# An antibody Fv against the ParE toxin of Pedobacter

A tryptophan on the first strand of Pedobacter ParE, a plasmid stabilization system protein, marks the site followed here. Beside it runs a helix lined with acidic side chains, and aromatic and aliphatic residues continue the surface onto a neighbouring helix. All the structures and outcomes below come from computation, not measurement.

The target sequence: MQVIWAPEAEETFDAIYMHILNNWGTQSAASFIRKTKKLLRSVSLMPHMFPETKFPNIRKAVIVPQSSLFYEVHQEHIGLLFFWDNRQEPLL

The starting Fv: VH: EVQLQQSGPELVKPGASVKVSCKASGYTFTTRRIYWVKQSHGKSLEWIGYIYALWDFISYNQKFKGKATLTVDKSSSTAFMHLNSLTSEDSAVYYCARNRTNRLIRFDYWGQGTSVTVSS VL: DIVLTQSPASLAVSLGQRATISCKASQSLSFSGYNRLNWYQQKPGQPPKLLIYAASNRASAIPARFSGSGSGTDFTLNIHPVQEEDAATYYCQQTLYYPLTFGGGTKLEIK

Backbone model:
């Protein structure tokens, strides 16, 4: 199933990536990309494997303990909504 | 100084293909998305897609899927757009543009444009 | 797709007067405290130039005579006082959802 990024997902991913790079270096940032790619492949193959949030049709996938992806499943694609730092107050 | 330098004008026959280049300089090429935009003569702008070299991700406007193919050469800091099976409706100026990565999409740097003319 | 409707399609304004350009979106562009609407200026033979982002923020080095306002679905670009070099076509752009879309453009001429 095709994965489509919302602009907010791109912006929040970039913010988390830069935070990791600046505080933990290039190897940690590359590891985060690698883990994110693996997670997106799993979501693409099994769109419903991660639990829904309290909001219908919005699912939460934990990438690493510190960061999660929120996404929706549509008829022909998966929509990535945003990435979230789990140490912050929930946006939704 | 950030610059996006595009390849020169193309005059081609219907059914041919073209490859437009966009060479980036003045920043770390892989850390920014490169967007492609079509402008038919005297008309509005249409987003074609983008490529993000950091992790080899490509997003297309569904309207251009199958018409445009986006690639990069990381070693030369160059993005490419390949247009296939050209018709007169593909005649336009094509731009590459860089997105600023600070939370609000806006194209702060643009290439000079590449004119593609499909003549019958 | 989010449709952006610009009005007027063309506009002739006397030097020193006010030019007002409207952009209406088919749905609200407000998200996370920002209206995700940009304005670009384009002169013949040149690429677009960013003027305004997030509805009301001037881009770097843009003169104060350019101002953006509006929220939700209704947005306005104002140019006051209009100068000779402002003769151009102006486009709005939404950046809330893909595909990114542009308005049809407004051509500004100086009388």
């Amino acid at each position: 199933m095709q994965v489509i990024w919302a602009p907010e997902a791109e912006e929040t991913f970039d913010a988390i990536y830069m935070h990791i790079l600046n505080n933990w270096g290039t190897q940690s940032a590359a590891s985060f990309i690698r883990k994110t790619k693996k997670l997106l492949r799993s979501v693409s193959l099994m769109p419903h494997m991660f639990p829904e949030t309290k909001f219908p049709n919005i699912r939460k996938a934990v990438i690493v303990p510190q960061s999660s992806l929120f996404y929706e499943v549509h008829q022909e694609h998966i929509g990535l909504l945003f990435f979230w730092d789990n140490r912050q107050e929930p946006l939704l | 100084e950030v610059q996006l330098q595009q390849s020169g004008p193309e005059l081609v026959k219907p059914g041919a293909s073209v490859k437009v280049s966009c060479k980036a300089s003045g920043y770390t090429f892989t850390t920014r998305r490169i967007y492609w935009v079509k402008q038919s003569h005297g008309k509005s702008l249409e987003w074609i897609g983008y490529i993000y070299a950091l992790w080899d991700f490509i997003s297309y406007n569904q309207k251009f899927k199958g018409k445009a193919t986006l690639t990069v050469d990381k070693s030369s800091s160059t993005a490419f757009m390949h247009l296939n099976s050209l018709t007169s409706e593909d005649s336009a100026v094509y731009y590459c543009a860089r997105n600023r990565t600070n939370r609000l999409i806006r194209f702060d740097y643009w290439g000079q444009g590449t004119s593609v003319t499909v003549s019958s | 797709d989010i449709v952006l409707t610009q009005s007027p399609a063309s506009l002739a304004v006397s030097l020193g007067q006010r030019a007002t350009i409207s952009c209406k979106a088919s749905q609200s562009l407000s998200f996370s405290g920002y209206n995700r609407l940009n304005w670009y200026q384009q002169k013949p033979g040149q690429p677009p130039k960013l003027l305004i982002y997030a509805a009301s923020n001037r881009a770097s080095a843009i003169p104060a005579r350019f101002s953006g306002s509006g929220s939700g679905t209704d947005f306005t670009l104002n140019i006051h006082p209009v100068q000779e070099e402002d003769a151009a076509t102006y486009y709005c752009q939404q950046t809330l959802y893909y595909p990114l879309t542009f308005g049809g453009g407004t051509k500004l001429e100086i009388k």

Numbering is sequential along each chain. Antibody residues are marked VH or VL, and unmarked residues belong to ParE. Each mutant is made from, and compared with, the best design so far, called the parent.

In the starting model, VH R33, VH Y50, VH Y52 and VL Y98 gather around E10 and D14, while VL R36 pairs with E8 and E11. The tip of CDR-H2 lies over the hydrophobic surface formed by W5, F13, Y17 and I33.

## The acidic helix and CDR-L1

The mutant combining VH R33K and VL Y98F is predicted to associate with ParE far less readily than the parent. In the parent, VH R33 lies against E10 and forms a salt bridge with D14, and VL Y98 touches A6 and P7 while hydrogen bonding to E10. Lysine keeps the charge without the broad guanidinium group, and phenylalanine keeps the ring without the hydroxyl. The mutant has no reliable placement on the target, and either substitution could be responsible.

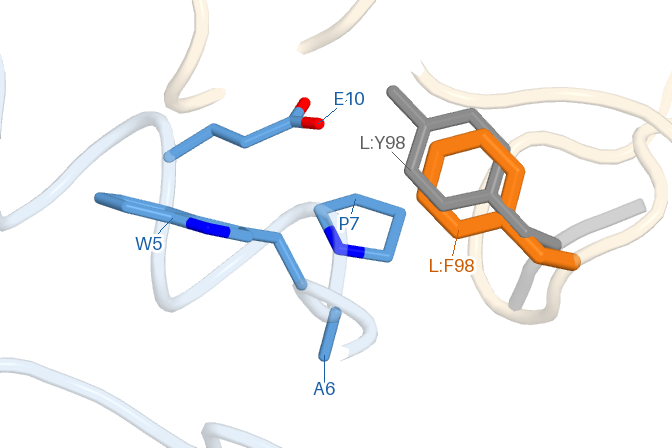
VL Y98F laid onto the parent's pose, with the old side chain in gray, the new one in orange, and target W5, A6, P7 and E10 in blue. In every panel, a dashed line is a polar contact in that particular model; the text counts only contacts that most of the models share.

Following VL R36K, the modelled complex is about equally stable. Lysine reproduces the arginine's salt bridges to E8 and E11, which suggests that positive charge matters more here than its exact shape. The parent keeps arginine.

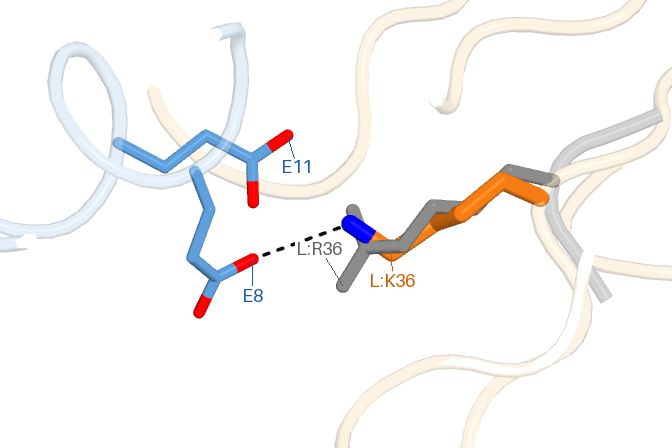
VL R36K with target E8 and E11.

With VL F31Q installed, the Fv is expected to be a superior binder. Glutamine rests against E8 as phenylalanine did, but the surroundings adjust: VL S32 gains a hydrogen bond to E8, and VL R36 lets go of E8 while keeping E11. A polar amide may suit the neighbourhood of a carboxylate better than a phenyl ring. This mutant becomes the parent.

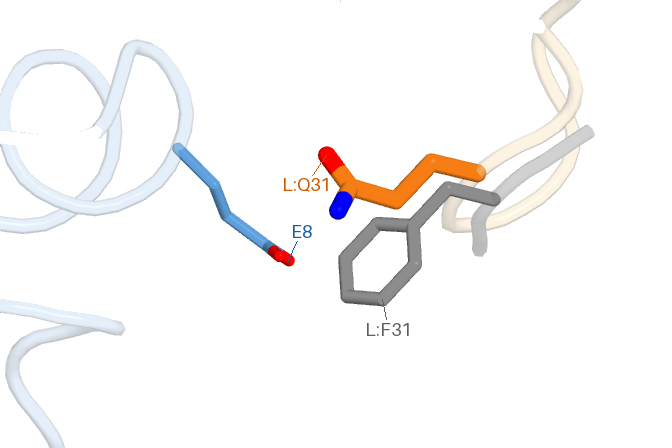
VL F31Q beside target E8.

The model indicates that VH R103P with VL Q31L leaves the interface about as strong as before. Proline, like the arginine it replaces, only grazes E11, and leucine takes over the contact with E8. Unless the effects cancel, VL position 31 does not strictly need polarity, so the earlier gain may owe something to removing the ring. Neither substitution is kept.

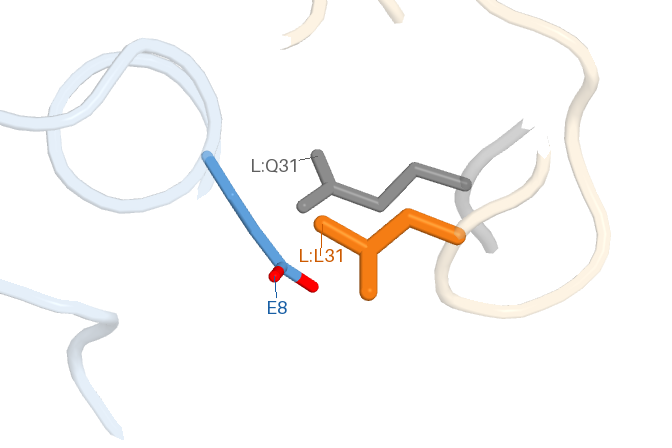
VL Q31L beside target E8.

## The CDR3 loops over P7 and E11

The Fv bearing VH I105N is predicted to hold ParE about as well as the parent. Isoleucine sits against P7, whereas asparagine only brushes P7, E10 and E11. Elsewhere, VL Q31 picks up a hydrogen bond to E8. The hydrophobic contact seems dispensable or compensated, and the parent is unchanged.

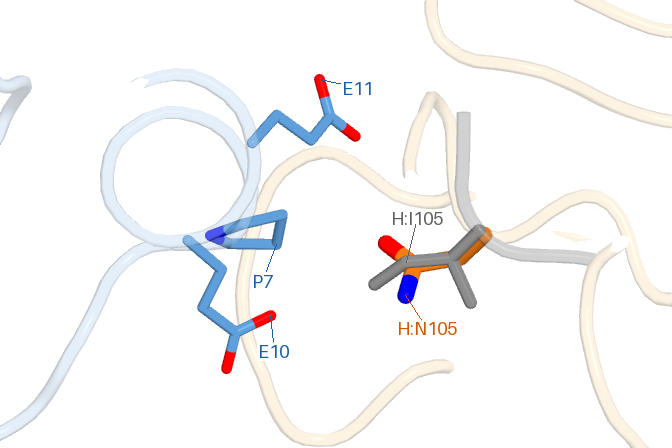
VH I105N with target P7, E10 and E11.

Upon substitution of VL Y97P and VL Y98K, the complex is predicted to form far less readily, and no dependable pose emerges. VL Y97 hardly reaches P7, but VL Y98 rests on P7 and E10 and hydrogen bonds to the latter. Lysine might seem a natural partner for glutamate, yet it lacks the ring that holds a donor in place. Proline could also distort CDR-L3, so the cause remains unresolved.

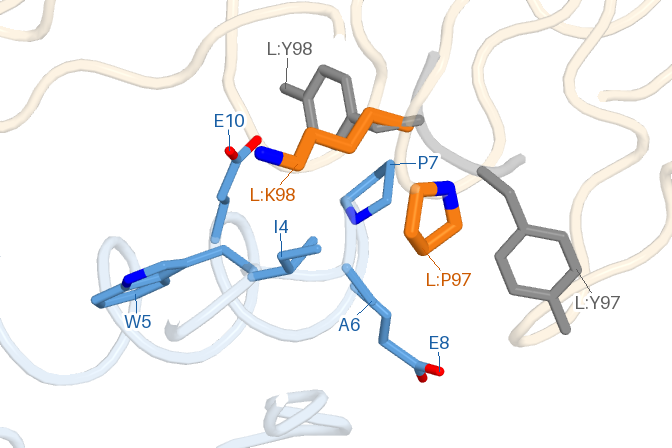
VL Y97P and VL Y98K laid onto the parent's pose, with target I4, W5, A6, P7, E8 and E10.

The VH R103F mutant is computed to associate about as readily as the parent. The ring makes fuller contact with E11 than the arginine did, with no clear benefit. Since proline was also tolerated in a double mutant, this side chain probably contributes little, and arginine stays.

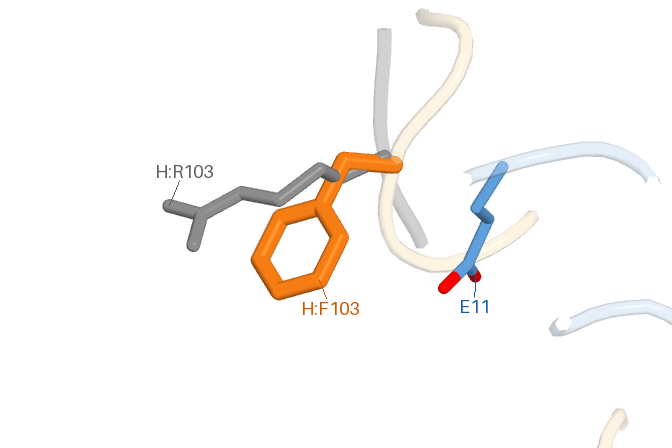
VH R103F beside target E11.

Following VH L104R, the predicted stability of the complex is again about the same. This residue hydrogen bonds to E11 through its backbone, which arginine does just as leucine did. VL Q31 gains a hydrogen bond to E8, but the added charge finds no salt bridge. The substitution is not carried forward.

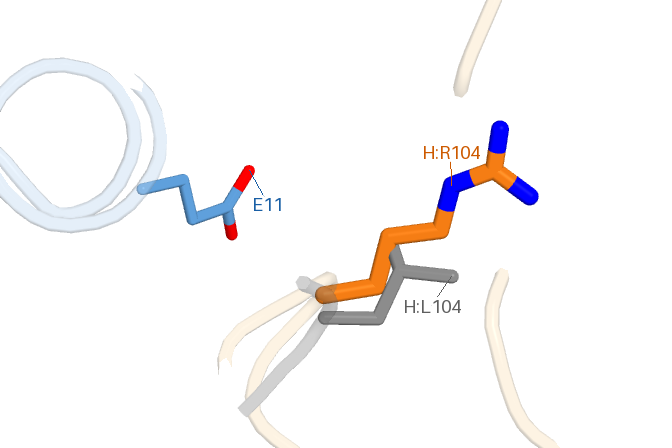
VH L104R beside target E11.

## CDR-L1 and the tip of CDR-H2

With VL R36Q installed, the Fv is expected to be an inferior binder. The salt bridge to E11 disappears, and glutamine finds no lasting partner. VL Q31 and VL S32 also lose hold of E8, although VH W55 gains a contact with L40. Set beside the tolerated lysine, this argues that the positive charge steadies CDR-L1 on the acidic helix.

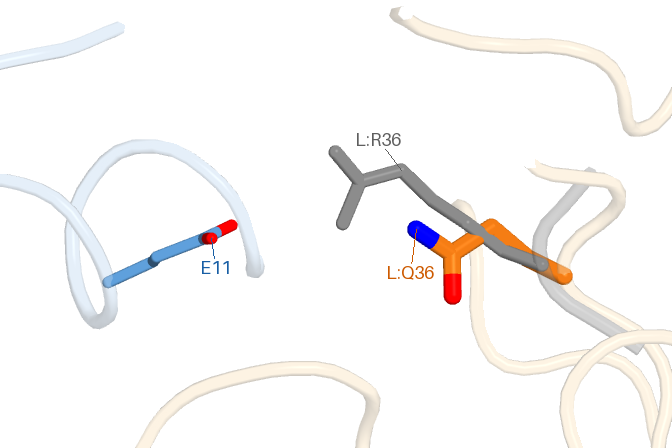
VL R36Q with target E11.

In the model, VH L54I with VL Q31W weakens the interface. Isoleucine still meets Y17, tryptophan still meets E8, and VH Y52 even gains a hydrogen bond to D14, so the contacts do not explain the decline. A large ring at VL position 31 or β-branching in CDR-H2 could be at fault, and both are discarded.

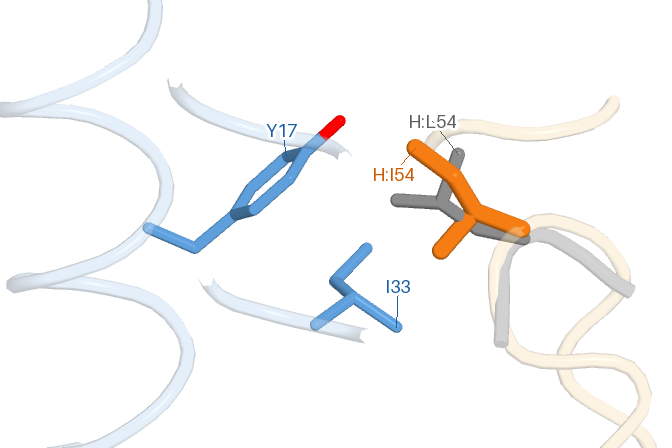
VH L54I with target Y17 and I33.

The Fv bearing VH W55L is predicted to grip ParE better than the parent. Tryptophan lies across F13, D14, Y17 and I33, with a backbone hydrogen bond to K37. Leucine gives up that bond and settles among W5, F13, I33 and K37. Its neighbours also engage: VH Y52 hydrogen bonds to D14, VH L54 reaches I33, and VH F57 reaches V3. The smaller side chain probably lets the whole loop sit more snugly, and this mutant becomes the parent.

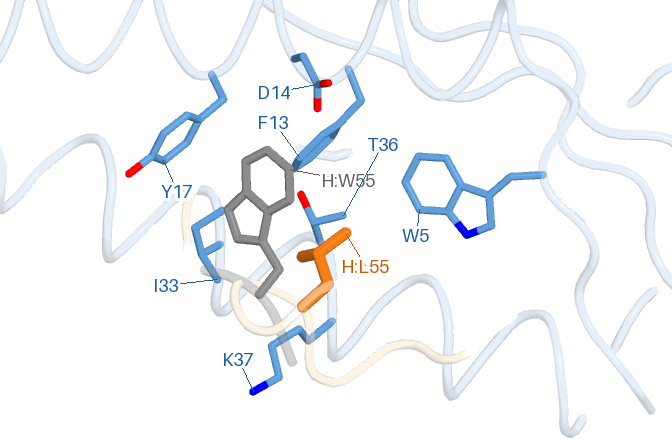
VH W55L with target W5, F13, D14, Y17, I33, T36 and K37.

Upon substitution of VL S32L and VL R36S, the modelled complex forms far less readily. The hydrogen bond to E8 and the salt bridge to E11 both go, and the pose shifts, placing the new leucine against F55, I58, F82 and L92 of ParE. VH T31, VH R33 and VH Y35 find new contacts, but CDR-H2 loses ones to D14, I33 and W5. Removing the polar anchors of CDR-L1 while adding a hydrophobic group plausibly draws the Fv into a poorer orientation. The parent stands.

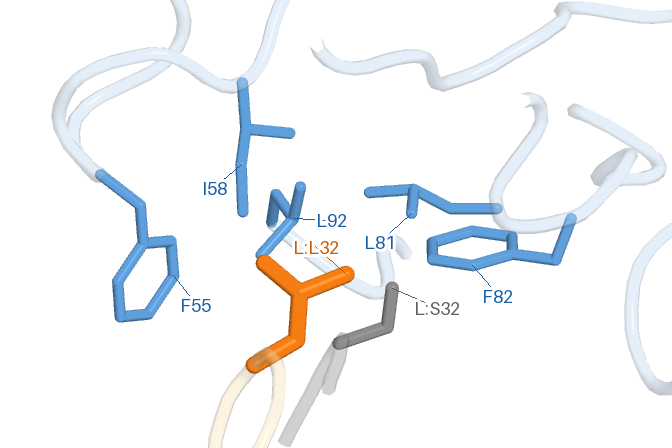
VL S32L with the parent laid onto the new pose, showing target F55, I58, L81, F82 and L92.

## Around E10 and D14

The mutant combining VH R33Y and VH L55I is predicted to associate far less readily than the parent, and it cannot be placed with confidence. VH R33 now forms salt bridges with E10 and D14, which neutral tyrosine cannot replace. Isoleucine may also fit differently from leucine among W5, F13, I33 and K37. The lost charge is the natural suspect, though it is not isolated here.

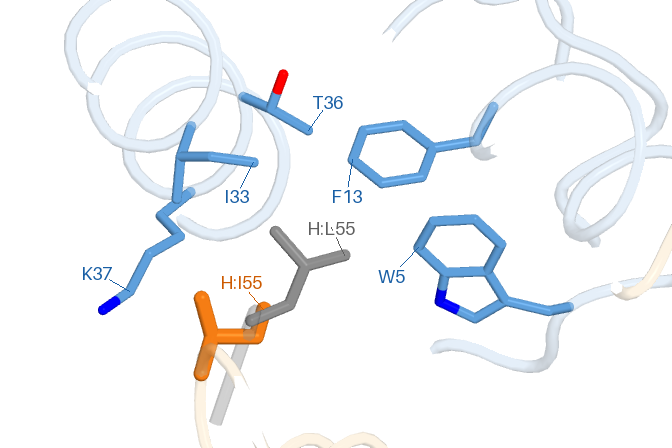
VH L55I laid onto the parent's pose, with target W5, F13, I33, T36 and K37.

Following VL Y98L, the computed complex is far less stable. Leucine keeps the contact with P7 but neither touches nor hydrogen bonds to E10, and VH R33 loses its own salt bridge to that glutamate. New contacts between VH I105 and E11 do not make up the difference. This single substitution suggests that the tyrosine organizes the polar network around E10, consistent with the earlier double mutants that removed it.

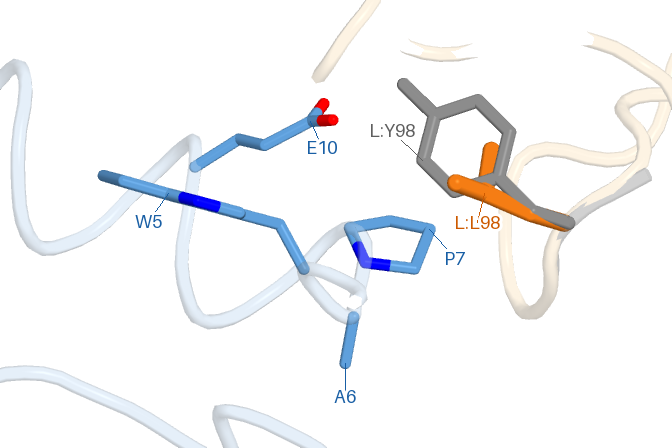
VL Y98L with target W5, A6, P7 and E10.

With VH Y52L installed, the Fv is expected to bind less well than the parent. Tyrosine lays its ring against F13 and offers its hydroxyl to D14, while leucine makes no persistent contact with ParE. The position appears to need a side chain that spans the boundary between the hydrophobic and acidic surfaces, so tyrosine stays.

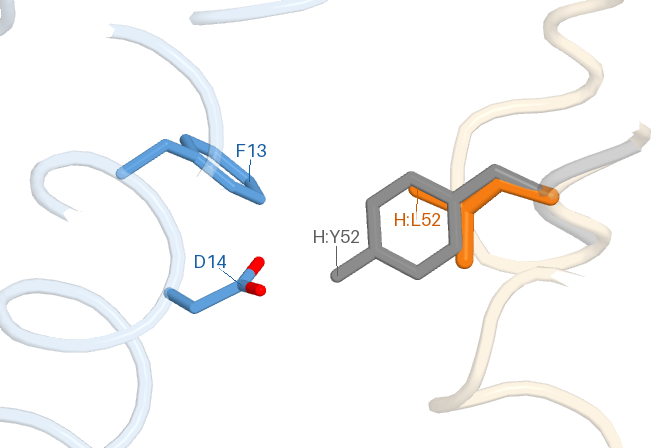
VH Y52L with target F13 and D14.

The model indicates that VH R33S with VH L104F greatly weakens the interface, leaving no credible pose. Serine is too short and uncharged to stand in for the arginine at E10 and D14. VH L104 only skims E11 in this parent and earlier tolerated arginine, which points toward VH R33S, although the phenylalanine is untested alone.

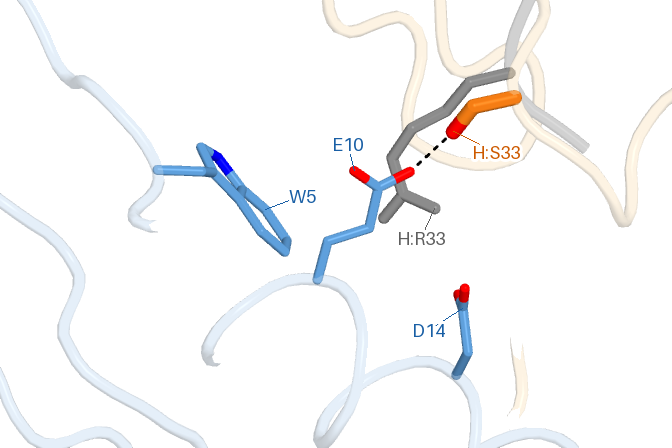
VH R33S laid onto the parent's pose, with target W5, E10 and D14.

The Fv bearing VH N102S and VH I105N is predicted to hold ParE better than the parent. VH N102 simply rests against D14, whereas serine hydrogen bonds to it and lies against E10 and E11. The new asparagine at VH position 105 gives up the contact with P7; elsewhere, VH R103 closes on E11 and VL S32 loses its bond to E8. A small hydroxyl side chain may let CDR-H3 approach the acidic helix more closely. VH I105N alone was neutral in an earlier parent, which hints at the serine, but the gain belongs to the pair, and both are kept.

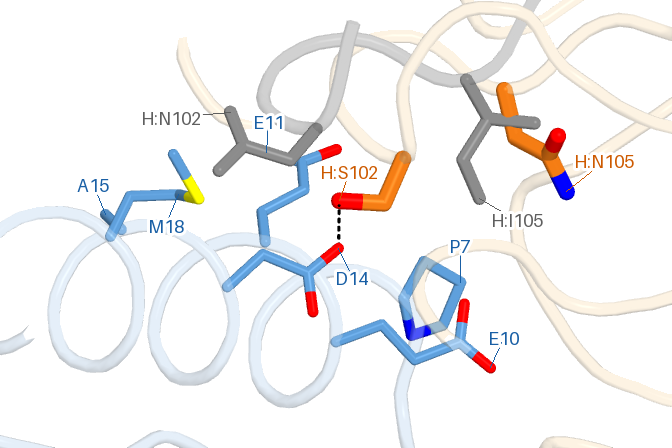
VH N102S and VH I105N with target P7, E10, E11, D14, A15 and M18.

## The whole interface

This last mutant is the best design of the run, carrying VL F31Q, VH W55L, VH N102S and VH I105N. It is predicted to bind far better than the starting Fv, with a confidently modelled interface that also includes a salt bridge from VH D56 to K37.

The final Fv: VH: EVQLQQSGPELVKPGASVKVSCKASGYTFTTRRIYWVKQSHGKSLEWIGYIYALLDFISYNQKFKGKATLTVDKSSSTAFMHLNSLTSEDSAVYYCARNRTSRLNRFDYWGQGTSVTVSS VL: DIVLTQSPASLAVSLGQRATISCKASQSLSQSGYNRLNWYQQKPGQPPKLLIYAASNRASAIPARFSGSGSGTDFTLNIHPVQEEDAATYYCQQTLYYPLTFGGGTKLEIK

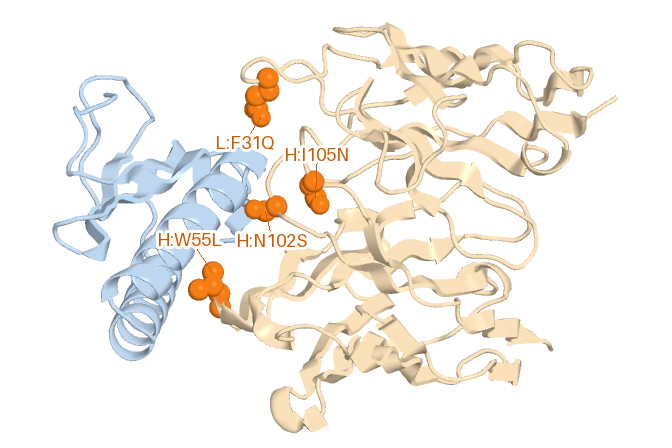
The final complex, with ParE in pale blue, the Fv in pale orange, and side chains that differ from the start as orange spheres.

## What ParE asks of a binder

At E10 and D14, the predictions favor a cation surrounded by hydroxyl groups: arginine at VH 33 and tyrosines at VL 98 and VH 52, with VH Y50 an untested partner and serine at VH 102 a likely help. Every mutant lacking VH R33 or VL Y98 fares far worse, though the arginine is never changed alone. Opposite E11 they favor a positive charge at VL 36, either arginine or lysine.

Over W5, F13 and I33, they favor leucine over tryptophan at VH 55, flanked by VH L54 and VH F57. Near E8, glutamine is preferred to an aromatic ring at VL 31. VH positions 103 to 105 are comparatively permissive, and neither added charge nor an added ring brings a gain there on its own. Above all, the predictions argue against replacing the charged and hydrogen-bonding side chains that face the acidic helix with hydrophobic ones, even when these find new contacts elsewhere.